# Fitting a minibinder to an arginine-rich surface

A protein surface crowded with positive charges poses a particular chemical problem. Its arginines and lysines can pair with carboxylates, but water competes for every such pairing, and any acidic or nonpolar residues among them call for different partners. The target here, a group II intron maturase-specific domain-containing protein from Paenibacillus, presents such a mixture.

Target sequence: MSLPREKVKKQSKMNIYAYPKDKSIQSFMDTIRTRTHRRIPLTVFELIDSINPVIRGWGNYFRKAHVRKLFNRLQRWIIRRIWSHRFKRWRNTGWKKLPESILYSKYKLVNLLSLIPDLNLWTAPRG

Starting binder, 92 residues: EEEEEEEDEAERRRMRRAMRRSMRALRRAGGSPELLEEFQNDFERLLSRNPLGRRFLRRFRSLPLNYPDDHEDAYEDFLDIIEDFLILYDPR

Predicted structure:
Amino acid sequence: MSLPREKVKKQSKMNIYAYPKDKSIQSFMDTIRTRTHRRIPLTVFELIDSINPVIRGWGNYFRKAHVRKLFNRLQRWIIRRIWSHRFKRWRNTGWKKLPESILYSKYKLVNLLSLIPDLNLWTAPRG
Amino acid sequence: EEEEEEEDEAERRRMRRAMRRSMRALRRAGGSPELLEEFQNDFERLLSRNPLGRRFLRRFRSLPLNYPDDHEDAYEDFLDIIEDFLILYDPR
């Protein structure tokens, strides 16, 4: 028995799901950017409500591809956008005043990483 | 062939490092109009020298020539390009 059957099964099923093309990633980011511009006159609740469907829709479409690192980078970027809107600048410390845990628990921000199948993430990538 | 792929990956690594340096330089410039103008010139040169950076030149050159209301807009526009690059090309 030279090869584990588990490895052979994984190889035969890999790559059914294409990684997002650069244009798709850029379009997703542009949509989020437009809806999170720091001057938009929305509350944080309204802002997050406006982007959650976009995050969920795009994320669900690609969640089966090899996207864990990409989704982590995008999620961190989305959070920075929310902080930039809430505090009208990026240079400071949204993580102190509006931590990620509050964004997920109180404001119900969708987490792209939570959409990935078989994802039992005990850690958020720290970057 | 193999040399071409190795050179492409080395170029990506160099550009990623340059983008991280640019992000640090942008943070140091902050809201200072003089430092942001210096950054803008340096950043255009960086984007022009690298094939991956050239993909962002049209977007960069379409930004306003001045920011009469708030230099935070200039800062955010430059950061957006850096972050888009790193999201697309950072292997981590």

Nothing is measured in a lab: every structure and every outcome is a computed prediction.

In the starting model, the binder's fourth helix makes most of the contact. Binder E72, D73, E76, D80, E83 and D84 form salt bridges with target arginines, while binder I87 and L88 rest against a patch that includes target I25, M29, L74 and W77. Each trial edits the best design so far and is compared with it. Edits always refer to binder residues.

## Trial 1: F60→Y/E76→D/D90→E

Predicted affinity falls sharply. The shorter acid at binder position 76 leaves target R38 and R81 for R89, W90 and R91. Binder E90 gains a salt bridge to target R73, and binder Y60 only grazes target R33. The whole binder shifts, so the loss cannot be assigned to one side chain.

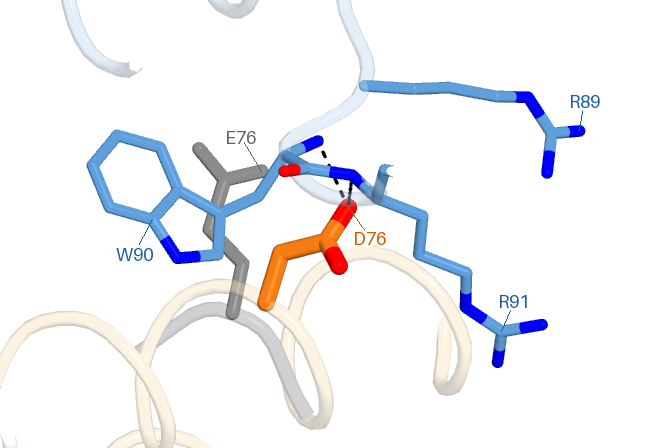
E76→D near target R89, W90 and R91, with the old binder laid onto the new pose, the old side chain gray, the new one orange and target residues blue. The close-ups each come from a single predicted structure, whose polar contacts are dashed; the text follows the consensus of the predictions, so the two can differ.

## Trial 2: L46→V/D73→E/Y75→F

The calculation strongly disfavors this set and finds no reliable placement for the binder. Originally, binder D73 pairs with target R38 and R39, binder Y75 lies against target W90, and binder L46 has no lasting contact. These chemically modest edits leave no trustworthy new contacts to explain the result.

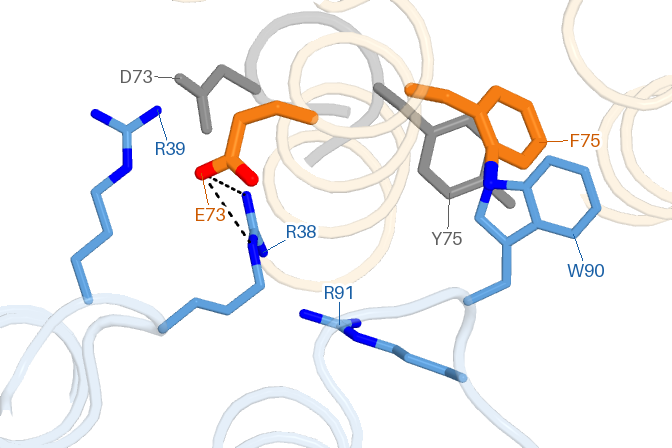
D73→E/Y75→F with target R38, R39, W90 and R91.

## Trial 3: R16→H/F60→Y/D84→T

Predicted affinity rises substantially, and all three edits are carried forward. Binder D84, in helix 4, pairs with target R33 but also sits near the like charge of target D30. Neutral threonine removes that repulsion, keeps the packing on target M29 and hydrogen-bonds to R33.

The pose shifts, with binder R59 moving from near target R33 into a salt bridge with D30, and binder R12 pairing with target D22. Binder positions 16 and 60 make no lasting contact, so T84 is the likeliest cause, though it is not tested alone.

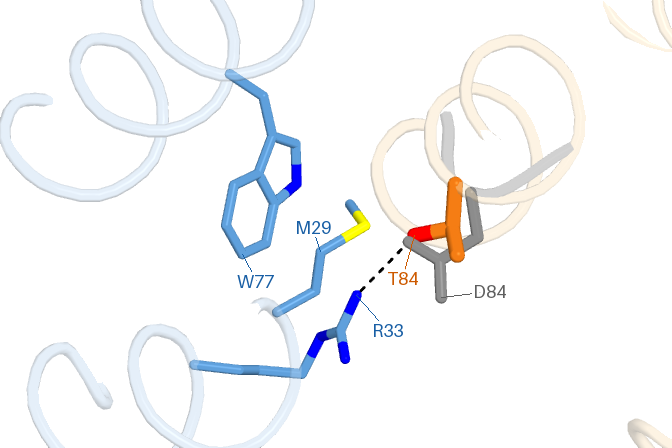
D84→T with target M29, R33 and W77.

## Trial 4: Y75→F/E76→D/D90→E

This combination is disfavored by the calculation. In the best design so far, binder E76 pairs with target R38 and hydrogen-bonds to the backbone and side chain of target W90. Aspartate, a methylene shorter, loses the salt bridge and the side-chain hydrogen bond. Binder F75 also lets go of target R91, while binder E90 keeps the pairing with target K69 and R73.

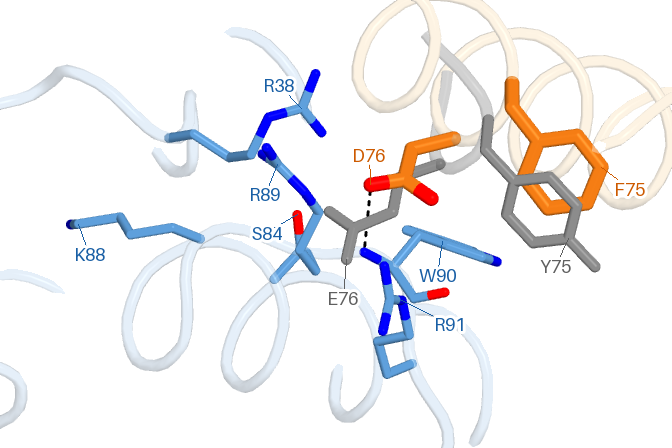
E76→D/Y75→F with target R38, R89, W90 and R91.

## Trial 5: G31→P/Y75→F/L88→V

Predicted affinity falls. Valine at binder position 88 touches target D22, I25 and Q26, just as leucine does, and binder P31 stays off the interface. Binder F75 moves from target R91 to W90. Elsewhere, binder R12 loses target D22 and binder R27 approaches target R80, charge changes that may contribute to the decline.

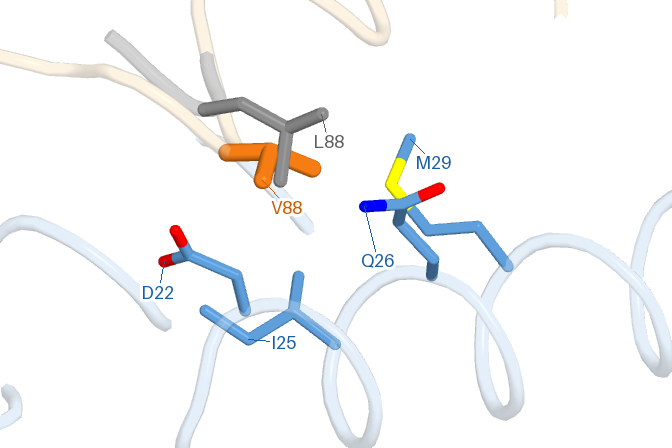
L88→V with target D22, I25, Q26 and M29.

## Trial 6: E72→S/Y75→W/E76→D

A large drop in predicted affinity follows. Serine at binder position 72 gives up the salt bridge to target R89, and the bulkier W75 loses tyrosine's contact with target R91. Binder D76 holds target R38 this time but lacks the hydrogen bond to the target W90 side chain. Together the edits appear to loosen the hold on this target loop.

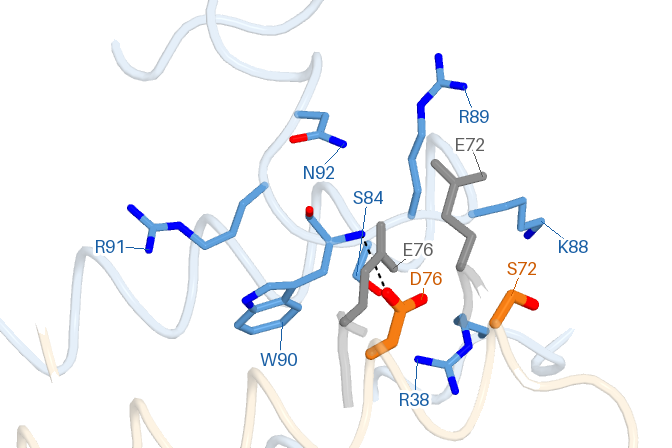
E76→D/E72→S with target R38, R89, W90 and R91.

## Trial 7: E5→K/R59→Q/Y75→F

The calculation disfavors these edits. Glutamine at position 59, in the binder's third helix, packs against target Q26 and hydrogen-bonds to it, but cannot replace arginine's salt bridge to target D30. Binder F75 retains target R91, and binder K5 makes no lasting contact. The missing charge pair is a plausible cost, alongside lost contacts at the binder's tail.

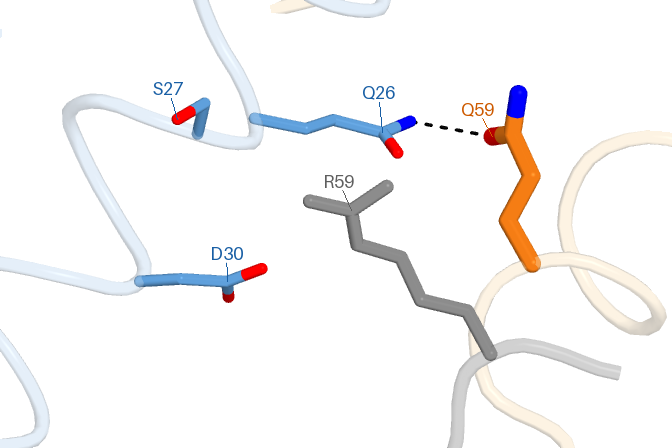
R59→Q with target Q26, S27 and D30.

## Trial 8: E1→Q/E76→M/P91→M

Here predicted affinity falls. Methionine at binder position 76 packs against target R38, R89 and W90 but loses glutamate's salt bridge and hydrogen bonds. Binder M91 preserves the backbone hydrogen bond to target K69, and Q1 stays clear of the interface. Filling the space at position 76 seems a poor substitute for a carboxylate.

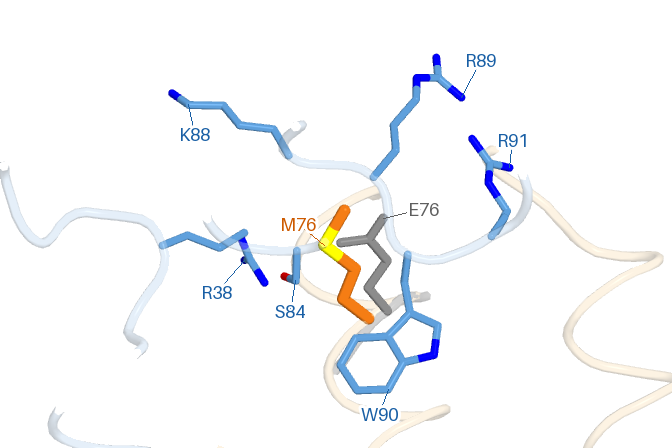
E76→M with target R38, R89, W90 and R91.

## Trial 9: E76→W/L79→D/D90→Q

The variant is disfavored by the calculation. Binder W76 rests on target S84, abandoning R38 and W90. Binder D79 trades leucine's packing on target W90 for a salt bridge to R80. Neutral Q90 in the binder's tail still touches target K69 and R73 but cannot form ion pairs. The new salt bridge apparently fails to cover these losses.

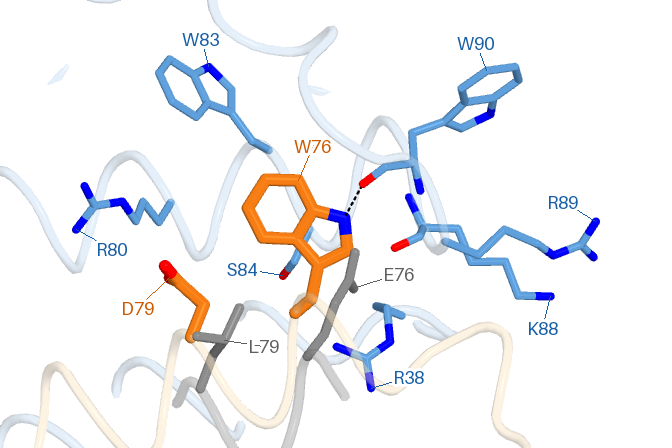
E76→W/L79→D with target R38, R80, S84 and W90.

## Trial 10: D70→E/E83→A/D90→N

Predicted affinity declines. Alanine at binder position 83 loses the salt bridge to target R80 and only brushes W77. Binder N90 resembles aspartate in shape, but without the charge it loses the pairing with target K69 and R73. Binder position 70 has no lasting contact either way, which points toward the removed acids.

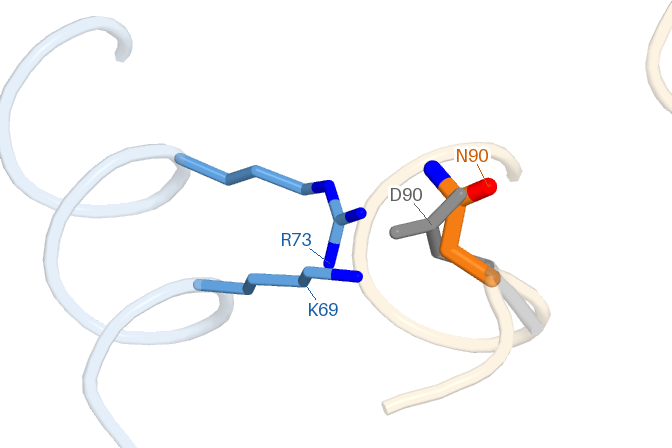
D90→N with target K69 and R73.

## Trial 11: R59→F/Y75→I/D90→V

These edits are heavily disfavored by the calculation. Binder F59 loses the pairing with target D30, binder I75 loses target R91, and binder V90 is left with a backbone hydrogen bond to target R73. The pose shifts too. Nonpolar side chains seem ill suited to replacing salt bridges in these separate parts of the site.

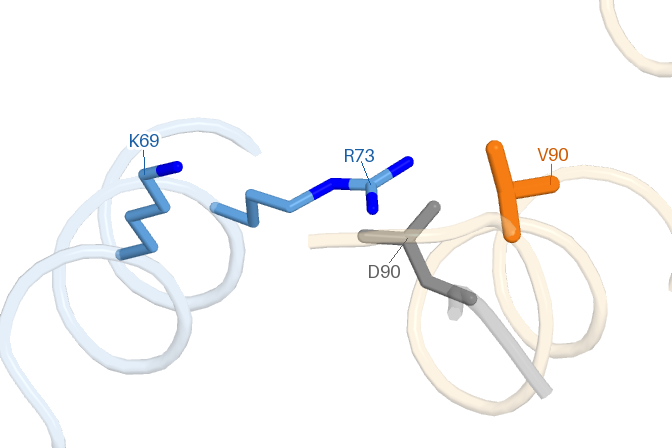
D90→V with target K69 and R73.

## Trial 12: E76→V/E83→V/I87→V

Predicted affinity falls steeply, and no dependable pose emerges. The edits remove the acids that meet target R38 and R80 and shorten the isoleucine that lies against target M29, R73, L74 and W77. Valine is also a poor helix former, so helix 4 itself may suffer.

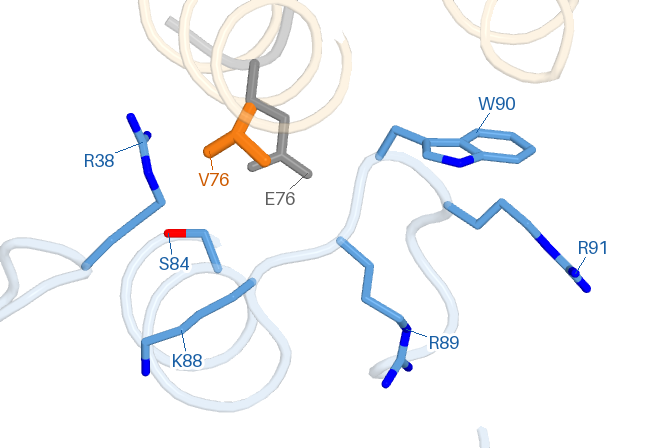
E76→V with target R38, R89, W90 and R91.

## Trial 13: Y75→V/Y89→G/R92→S

The result is a fall in predicted affinity. Binder V75 touches target W90 instead of R91, binder G89 gives up a light contact with target D22, and binder S92 loses arginine's packing on target Y19. These losses are peripheral, though glycine could also fray the end of helix 4.

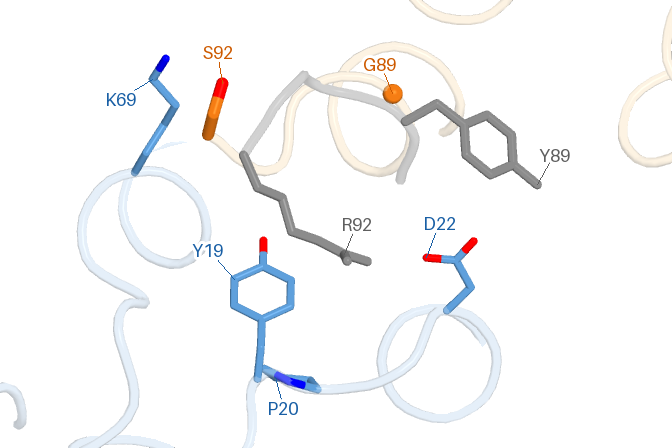
R92→S/Y89→G with target Y19, P20, D22 and K69.

## Trial 14: D69→F/E83→K/R92→V

The calculation strongly disfavors this variant. Lysine at binder position 83 still lies against target W77, but puts a positive charge where glutamate pairs with target R80. Binder V92 loses target Y19, and binder F69 finds no lasting partner. The charge reversal is the most evident suspect.

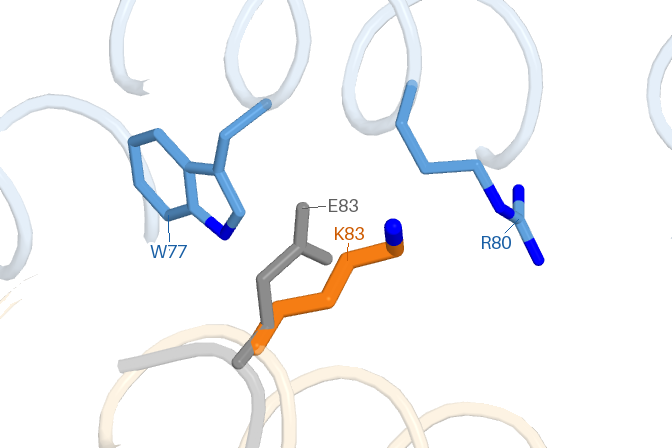
E83→K with target W77 and R80.

## Trial 15: D77→W/D90→H/P91→F

Predicted affinity drops by a wide margin. Binder W77 forfeits aspartate's salt bridge to target R38 and gains no contact. Binder H90 loses the pairing with target K69 and R73, and binder F91 loses the backbone hydrogen bond to K69. Rings could in principle stack against cations, but here they make glancing contact at most.

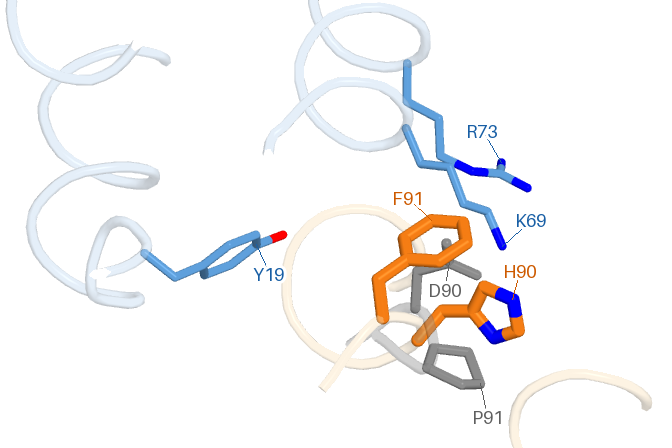
D90→H/P91→F with target Y19, K69 and R73.

## Trial 16: R59→H/I87→Y/L88→S

This set is strongly disfavored, and the calculation cannot place the binder with confidence. Histidine replaces the partner of target D30, a bulky tyrosine replaces the isoleucine beside target L74 and W77, and a small polar serine replaces the leucine on target I25. A disrupted nonpolar patch is a reasonable, unconfirmed explanation.

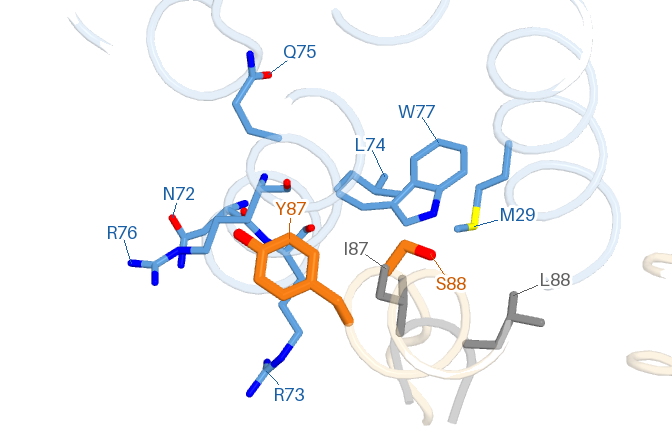
I87→Y/L88→S, laid onto the earlier design's pose, with target M29, R73, L74 and W77.

## Trial 17: E6→P/P68→V/L88→V

Predicted affinity rises, and all three edits are carried forward. Binder V88 keeps leucine's contacts with target D22, I25 and Q26, binder V68 brushes target R38, and binder P6 has no lasting contact. Elsewhere, binder D73 gains a salt bridge to target K88 and binder Y89 settles against target D22, although binder E7 also nears that acid.

L88→V is part of the disfavored trial 5 as well, so valine appears tolerated without being clearly responsible. Replacing P68 may free the loop before helix 4, but the contacts do not settle the cause.

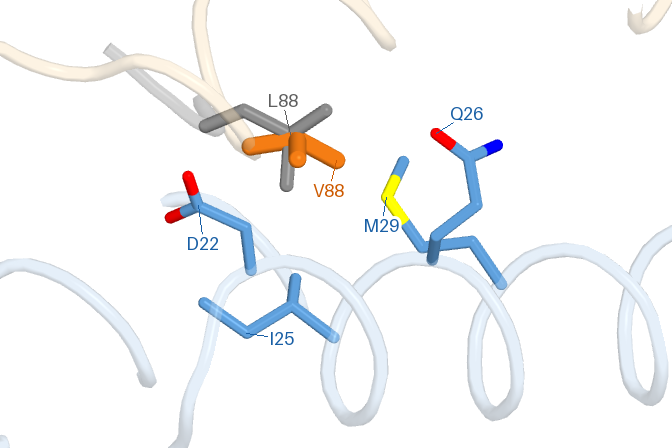
L88→V with target D22, I25, Q26 and M29.

## Trial 18: F56→L/D80→A/R92→V

Against the updated design, predicted affinity falls sharply. Binder D80 pairs with target R33 and R81 and hydrogen-bonds to target W77, whereas alanine retains only packing and a backbone hydrogen bond with R33. Binder positions 56 and 92 lose only light contacts. The pose shifts and binder R12 and R59 lose their salt bridges, suggesting that D80 helps position the helix.

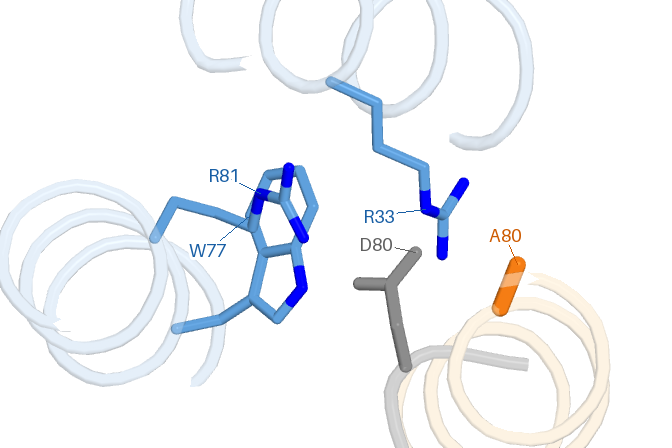
D80→A with target R33, W77 and R81.

## Trial 19: F56→D/L79→F/E83→N

The calculation disfavors these edits by a large margin. Binder N83, shorter and neutral, holds neither target W77 nor R80. Binder D56 and F79 lose faint contacts with target Q26 and the W90 loop respectively, and the pose shifts. Losing E83 probably matters, although replacing F56 with an acid could also disturb the binder's fold.

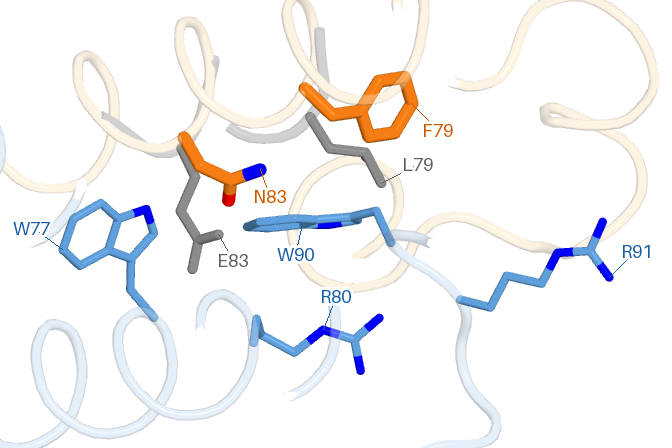
E83→N/L79→F with target W77, R80, W90 and R91.

## What this target wants from a binder

The best design overall comes from trial 17 and carries E6→P/R16→H/F60→Y/P68→V/D84→T/L88→V. Its modelled interface is confident, and its predicted affinity is far above that of the start.

Final binder: EEEEEPEDEAERRRMHRAMRRSMRALRRAGGSPELLEEFQNDFERLLSRNPLGRRFLRRYRSLPLNYVDDHEDAYEDFLDIIETFLIVYDPR

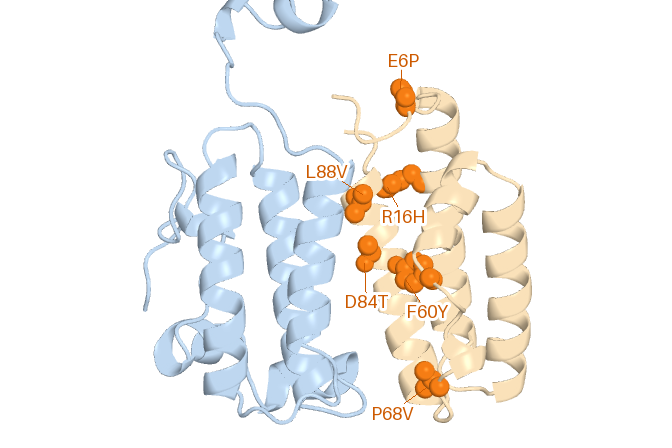
The whole final complex, with the target pale blue, the binder pale orange and side chains that differ from the start as orange spheres.

The predictions favor a helix with acids placed to meet the target's basic residues. Binder D73 and D77 meet target R38, binder D80 joins target R33 and R81, binder E83 pairs with target R80 and lies on W77, and binder D90 meets target K69 and R73. Glutamate is preferred at binder position 76, where it hydrogen-bonds to target W90. Beside it, every variant replacing binder Y75 is disfavored, though always with other edits present.

The charge preference changes around target D22 and D30. There the calculation favors designs with arginines at binder positions 12 and 59 and a neutral, hydrogen-bonding threonine at 84. The neighboring patch suits aliphatic side chains: isoleucine at binder position 87 against target M29, L74 and W77, and valine or leucine at 88 against target I25.

Since edits come in groups, these preferences are inferences. The predictions argue against neutralizing or reversing the well-paired acids, exchanging salt bridges for nonpolar bulk, putting polar groups into the aliphatic patch, and placing an acid beside target D30.